Our target is a bacterial CheY response receiver, with this sequence: MDVRVMLVDDEAMVRAAVEDMFRVKGGAITTAAGGEDCLAQLEAGFRGVILMDVMMPRMNGWATIREIVRRGLYEGNIIIMLTGIGEPDSQMEGLQEYVSDFLAKPIDPRQLYEAVQHYRLLLAEEAAPHV

The starting binder was an antibody Fv: VH: QVQLVQSGAEVKKPGSSVKVSCKASGYTGRFFQIHWVRQAPGQGLEWIGYIIIKVGRTEYNQKFKDKATITADESTNTAYMELSSLRSEDTAVYYCARGPSYFDYWGQGTLVTVSS VL: DIQMTQSPSTLSASVGDRVTITCSASSSVSFVHWYQQKPGKAPKLLIYTTSKLQSGVPARFSGSGSGTEFTLTISSLQPDDFATYYCHQYYPSSTTFGQGTKVEVK

Structure prediction before any mutation:
Amino acid sequence: MDVRVMLVDDEAMVRAAVEDMFRVKGGAITTAAGGEDCLAQLEAGFRGVILMDVMMPRMNGWATIREIVRRGLYEGNIIIMLTGIGEPDSQMEGLQEYVSDFLAKPIDPRQLYEAVQHYRLLLAEEAAPHV
Amino acid sequence: QVQLVQSGAEVKKPGSSVKVSCKASGYTGRFFQIHWVRQAPGQGLEWIGYIIIKVGRTEYNQKFKDKATITADESTNTAYMELSSLRSEDTAVYYCARGPSYFDYWGQGTLVTVSS
Amino acid sequence: DIQMTQSPSTLSASVGDRVTITCSASSSVSFVHWYQQKPGKAPKLLIYTTSKLQSGVPARFSGSGSGTEFTLTISSLQPDDFATYYCHQYYPSSTTFGQGTKVEVK
């Protein structure tokens, strides 16, 4: 599968755990330590499935999506939000159309892998020639 | 403003088939799904399957895999569900709904009545 | 496939009552969504991702839970709340509804 995956999460332990989950399955992911890092990687050409943590310091997941859209970086990406039960979503207004799915924290490895594989396939199919 | 508009009610004989449509209008997201949900008289909601209109990918409840065929026309943003070999127990209201995740928009429902 | 079982199947209540409906999943799920349905109408989304109110839904509705056990609560039942309620779980490969809970006048 050629479609890339990025995890955007400010917690190093979460990034390491998710990297390990993908490594066990024979895959790899890219990580970003926060919203600014995510945007920098998108500016540098990353396109793929983005796993976006909601609660991050300085630039939370919703603010990051807003900047992705404002800068014209949304096309070619699928965004999946990682949210804890009971986390506020007051900043979600107007952004619902840019979020393809939600996954609960704490992250279940089977649910994460199934969701990621589904959306990788969708992006691959969208990019395929129509002929 | 998202809307899902379904085709009108159908009365069919046992053994025949029916094709129900669901047209999506307004913005619906890039990889939105159209789900089909059945409700027999006095019964609960029962998921049939979905299609992702943009790529044509389908998923089915195994119970309905030999009963229902879900298709779409991306150019008209319309999903279809064909029910084959109709029997009286297929009498139900059939809804379409937008996914993924939660179903925030629903069609008005299409009553399919199967009687001799 | 994940089965969703609601309790109770039918609940008789009076205006002003606190109503609680439970939904049990056969294995752990990320989220549960809740719908209200009145006779002759399509279902209406009330709560998404377990605890978040859909726009326009009164604050007397709330949701909670995690893992396999989830709850819909109506803090003070109103006449408009007599309806059937469904829980729902979603994964790309499998989606299921609970069997429904009818809330009817006592």

Numbering runs sequentially along each chain, without an antibody scheme, and residues with no chain label are the target's. Every structure and binding outcome here was computed, not measured.

The heavy chain met Leu122, Glu125 and Glu126 on the target's C-terminal helix, along with Ile78 and Glu97. The light chain covered the strand from Phe102 to Ala104 and the loop around Ile85. Each mutant was built on the best design so far, the incumbent.

We began with heavy-chain F31L/S101I. The phenylalanine, in CDR-H1, lay against Ile78, Leu122 and Glu126, and the serine, in CDR-H3, hydrogen-bonded to Asp101. Introducing the pair decreased predicted affinity. The antibody docked differently, with the leucine on Ser100 and the isoleucine among Trp62, Met92, Gln96 and Phe102. Two anchors of the original pose may have gone at once.

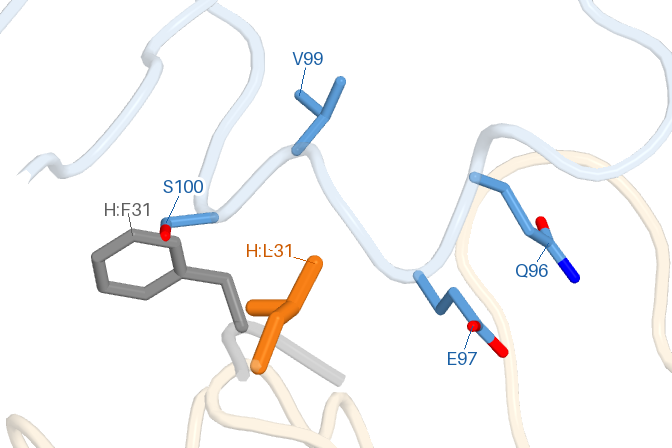
Heavy-chain F31L near Gln96 and Ser100, with the old binder overlaid on the new pose, the old side chain gray, the new orange and target residues blue. Each close-up shows one of several predicted models, with close polar atoms joined by dashes; only those that persist from model to model count as bonds in the text.

Next came heavy-chain R30Y/F31I, changing that phenylalanine and an arginine that salt-bridged Glu126 and bonded to the Asn77 backbone. Against the incumbent, this mutant ranked lower for predicted binding. The tyrosine lay along Glu75, Gly76, Leu123 and Glu126, while the isoleucine kept Ile78 and Leu122. The added packing perhaps could not repay the lost charge pair.

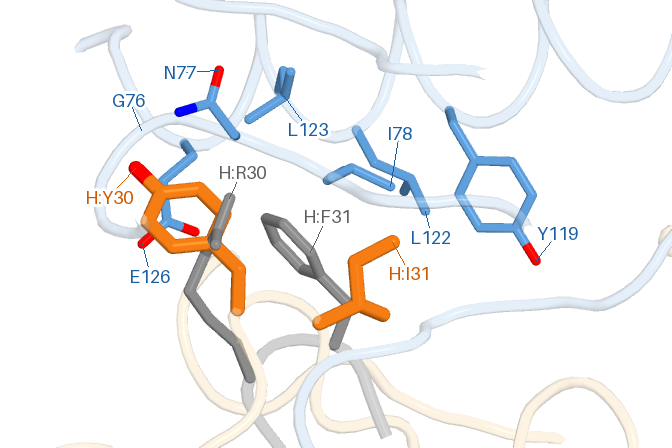
Heavy-chain R30Y/F31I beside Gly76, Ile78, Leu122 and Glu126.

Heavy-chain F31Y/R57Y replaced the same phenylalanine and a CDR-H2 arginine paired with Glu125. With these adopted, the target was expected to be held more tightly, so the mutant became the incumbent. Heavy-chain Tyr31 kept the old ring's partners, added Tyr74 and Leu123, and hydrogen-bonded to Glu126. Heavy-chain Tyr57 settled on His118 and Leu122, and heavy-chain Thr28 gained bonds to Glu97 and Tyr98. Tyrosine plausibly suited this partly greasy, partly polar surface, though the credit could not be divided.

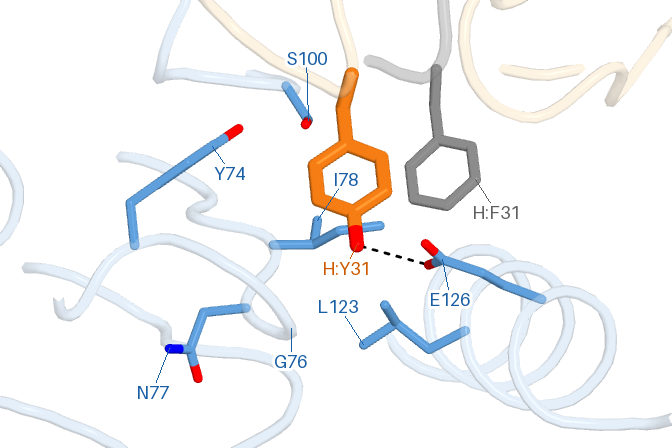
Heavy-chain F31Y among Tyr74, Ile78, Leu123 and Glu126.

Heavy-chain G29R/Y57R altered a CDR-H1 glycine whose backbone bonded to Glu97, plus the tyrosine on His118 and Leu122. Introducing both arginines lowered modelled affinity. The first touched Glu97 without that bond, and the second restored the Glu125 salt bridge. Ring packing on the helix, or glycine's flexibility, may have been worth more than added charge.

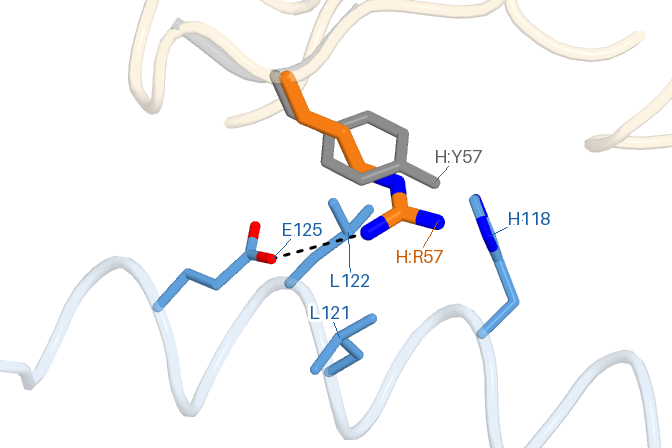
Heavy-chain Y57R by His118, Leu122 and Glu125, with the old binder overlaid on the new pose.

Heavy-chain I52V trimmed one carbon from a CDR-H2 residue resting on Leu122. Benchmarked against the incumbent, it ranked higher for predicted binding and was carried forward. The valine only grazed Leu122, but heavy-chain Val55 now packed there. Heavy-chain Tyr31 gained a hydrogen bond to the Gly76 backbone, and light-chain Tyr90 one to Tyr119. The smaller side chain probably let its neighbours settle closer.

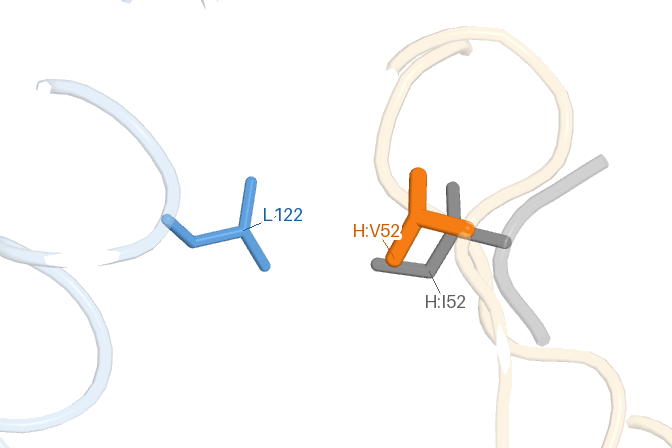
Heavy-chain I52V next to Leu122.

Over in CDR-L1, light-chain S30N/F31T changed a serine bonded to Gln111 and the Ala104 backbone, and a phenylalanine covering Thr83 and Phe102 through Ala104. The prediction was a tighter hold, and this became the incumbent. The asparagine kept the backbone bond and packed against Leu103 and Ala104, while the threonine touched only Ala104. Light-chain Lys52 gained a bond to Thr83. Removing the ring may have made room for it, but with so much packing lost, the contacts explained the gain only partly.

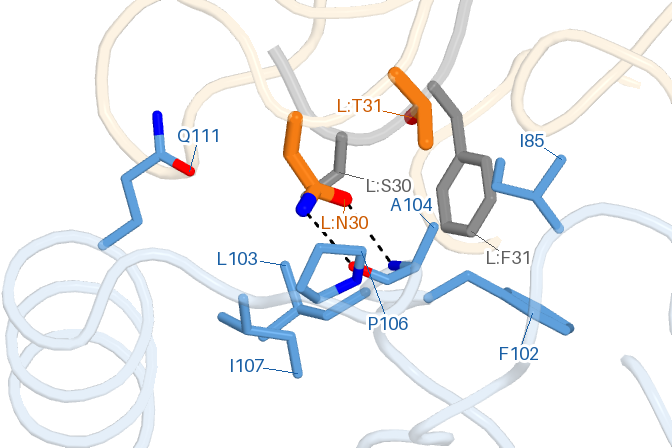
Light-chain S30N/F31T along Phe102, Leu103, Ala104 and Gln111.

Heavy-chain Y27D replaced a CDR-H1 tyrosine that merely brushed Glu97. Introducing it decreased predicted affinity sharply. The aspartate put a negative charge near Glu97, and the bonds from heavy-chain Gly29 to Glu97 and heavy-chain Tyr31 to Gly76 disappeared. Repulsion likely disturbed the loop, so even a marginal position could matter.

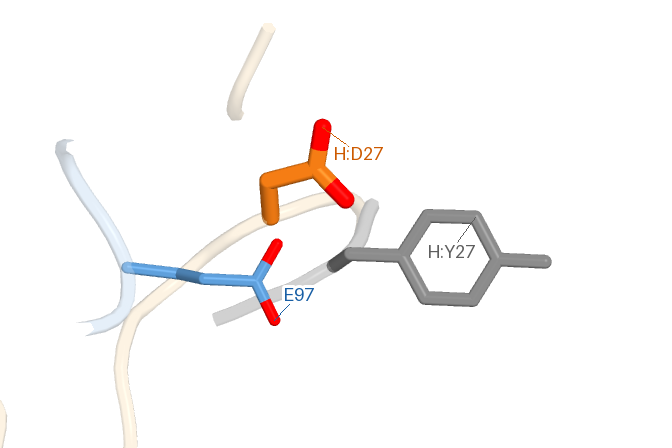
Heavy-chain Y27D near Glu97, with the old binder overlaid on the new pose.

Heavy-chain V52T/E59A changed the valine at the edge of Leu122 and a CDR-H2 glutamate lying against His118. This mutant ranked far below the incumbent for computed binding. No reliable pose emerged, so there were no contacts to explain it. A hydroxyl beside leucine, or lost cover on the histidine, might have been responsible.

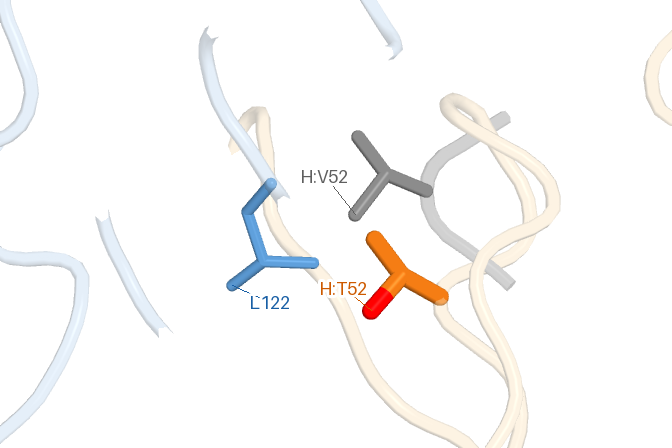
Heavy-chain V52T with Leu122.

Light-chain S93D placed an acid in CDR-L3, where the serine had no lasting target contact. The target was expected to be held about equally tightly, and the incumbent stayed. The aspartate found no steady partner either, which probably explained the tolerance.

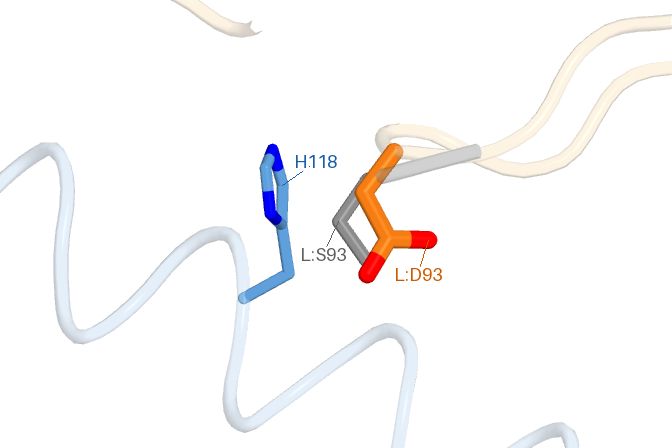
Light-chain S93D with His118.

Heavy-chain T28K/R30K replaced a threonine whose backbone bonded to Glu97 and an arginine that touched Glu75 and paired with Glu126. Introducing the lysines greatly reduced predicted affinity. Locally they looked reasonable: the first kept the backbone bond and packed on Glu97 and Tyr98, and the second bridged Glu75 and Glu126. However, heavy-chain Gly29 lost Glu97, and heavy-chain Tyr31 lost Tyr74 and Gly76. The loop's seating apparently mattered more than extra charge pairing.

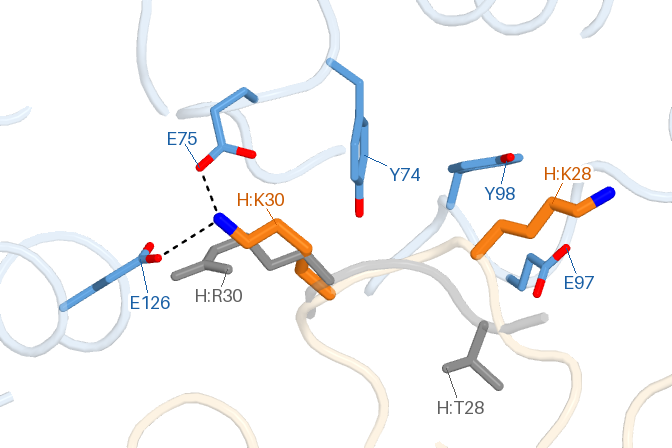
Heavy-chain T28K/R30K among Glu75, Glu97, Tyr98 and Glu126.

Heavy-chain T28V/Y31F removed the hydroxyls from that threonine and from the tyrosine bonded to Gly76 and Glu126. Compared with the incumbent, it ranked lower for modelled binding. The pose shifted, the valine made no persistent contact, and the phenylalanine sat on Ile78, Leu122 and Glu126 without hydrogen bonds. Either hydroxyl may have helped position the loop.

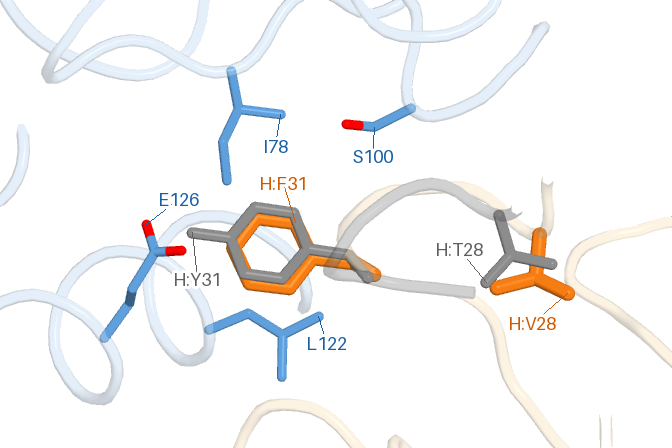
Heavy-chain T28V/Y31F with Ile78, Leu122 and Glu126, the old binder overlaid on the new pose.

Heavy-chain Y102V came together with light-chain N30Y. The CDR-H3 tyrosine had rested on target Phe102, and the asparagine on Leu103 and Ala104. With both changes, the predicted hold was far weaker. The complex could not be placed with confidence, so we can only guess that the strand missed an aromatic partner at one spot or lacked room for one at the other.

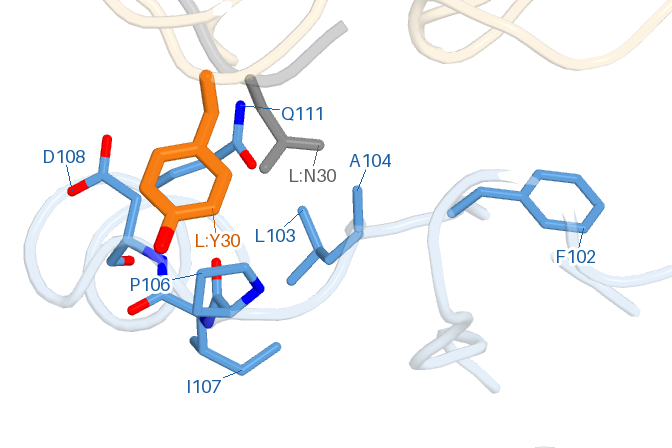
Light-chain N30Y with Leu103, Ala104, Pro106 and Gln111.

Heavy-chain E59Y exchanged the glutamate on His118 for an aromatic residue. Introducing it left predicted affinity essentially unchanged, and it was not kept. The tyrosine also lay on His118, suggesting that covering the histidine mattered more than carrying a negative charge.

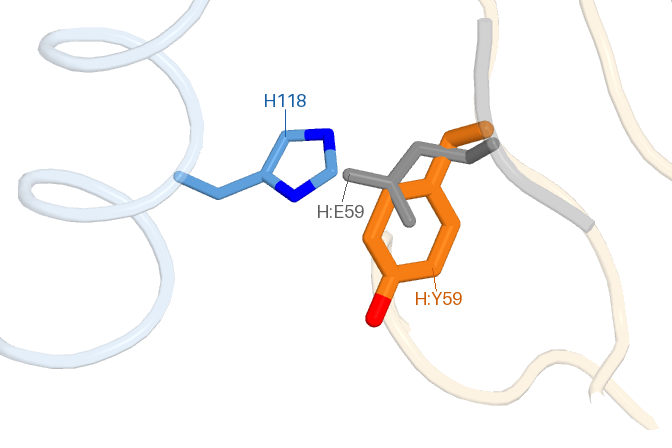
Heavy-chain E59Y beside His118.

Heavy-chain Y27H/P100T changed the tyrosine skirting Glu97 and a CDR-H3 proline lying on target Ser100 and Phe102. Set against the incumbent, it ranked lower for computed binding. The histidine hydrogen-bonded to Glu97, but heavy-chain Gly29 no longer did, and the threonine touched only target Ser100. One bond seemed to have been traded for another while strand packing was lost.

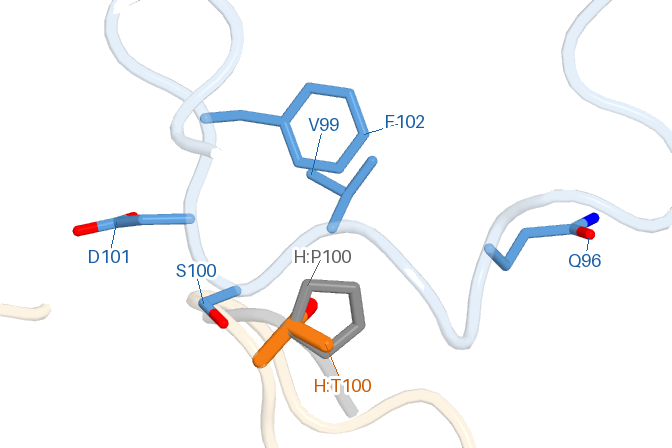
Heavy-chain P100T facing target Ser100, Asp101 and Phe102.

Heavy-chain G29L was paired with light-chain Y90F. The glycine had bonded to Glu97, while the CDR-L3 tyrosine touched Asp101 and bonded to Tyr119. The target was expected to be held much more weakly. The leucine leaned on Glu97 without the backbone bond, and the phenylalanine scarcely reached either former partner. Each mutation removed a hydrogen bond, and either could have driven the drop.

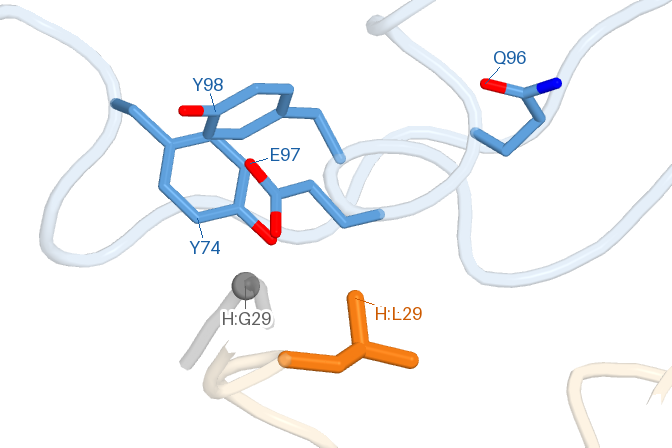
Heavy-chain G29L near Tyr74, Glu97 and Tyr98.

Heavy-chain Y31W enlarged the ring that sat among Tyr74, Asn77, Ile78 and Leu123 and bonded to Gly76 and Glu126. Introducing this single mutation cut predicted affinity steeply. Tryptophan still packed broadly and bonded to the Asn77 backbone, but both of the tyrosine's bonds vanished, as did the link from heavy-chain Gly29 to Glu97. This pocket appeared to favor tyrosine's size and hydroxyl over sheer aromatic surface.

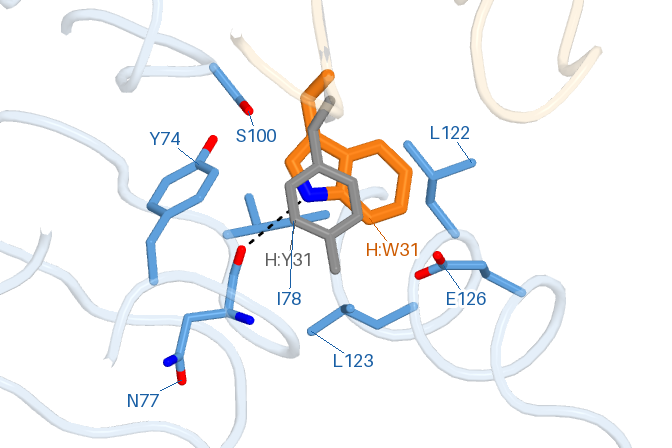
Heavy-chain Y31W among Tyr74, Asn77, Ile78, Leu123 and Glu126.

Heavy-chain R30K was combined with light-chain K52I. The arginine had paired with Glu126, and the CDR-L2 lysine had bridged Asp89 and bonded to Thr83 and the Glu87 backbone. The mutant ranked below the incumbent for predicted binding. In a shifted pose, the new lysine paired with Glu75 and Glu126, while the isoleucine only skimmed Gly86. Losing the light-chain polar network was a plausible cause, though both mutants carrying heavy-chain R30K also loosened CDR-H1 contacts.

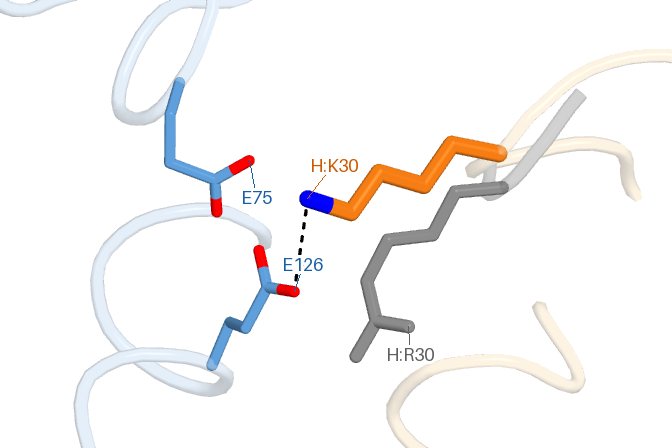
Heavy-chain R30K with Glu75 and Glu126, the old binder overlaid on the new pose.

The best design overall therefore carried heavy-chain F31Y/I52V/R57Y and light-chain S30N/F31T. It ranked far above the start for predicted binding, with a confidently modelled interface. Here is its sequence: VH: QVQLVQSGAEVKKPGSSVKVSCKASGYTGRYFQIHWVRQAPGQGLEWIGYIVIKVGYTEYNQKFKDKATITADESTNTAYMELSSLRSEDTAVYYCARGPSYFDYWGQGTLVTVSS VL: DIQMTQSPSTLSASVGDRVTITCSASSSVNTVHWYQQKPGKAPKLLIYTTSKLQSGVPARFSGSGSGTEFTLTISSLQPDDFATYYCHQYYPSSTTFGQGTKVEVK

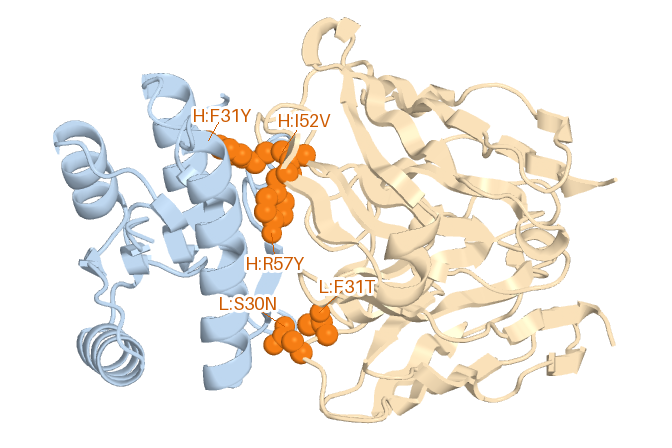
The whole complex, with the target pale blue, the binder pale orange and side chains changed from the start as orange spheres.

So what does this target want? The predictions favored a precisely seated CDR-H1, with heavy-chain Tyr31 between Ile78 and the C-terminal helix, heavy-chain Arg30 paired with Glu126, and the backbones of heavy-chain Thr28 and Gly29 bonded to Glu97. Along the helix, they favored a compact valine at heavy-chain 52, a tyrosine at heavy-chain 57, and a side chain long enough to cover His118 at heavy-chain 59.

On the strand, the preferred design kept heavy-chain Pro100 and Tyr102 against target Phe102, heavy-chain Ser101 on Asp101, and small polar residues at light-chain 30 and 31. Light-chain Lys52 supplied a positive charge for Asp89, and light-chain Tyr90 a hydroxyl for Tyr119. Many of these preferences rested on paired mutations, so they remain tentative.

The predictions argued most directly against an acid at heavy-chain 27 and tryptophan at heavy-chain 31. More broadly, they disfavored extra bulk or salt bridges gained at the expense of CDR-H1's existing hydrogen bonds.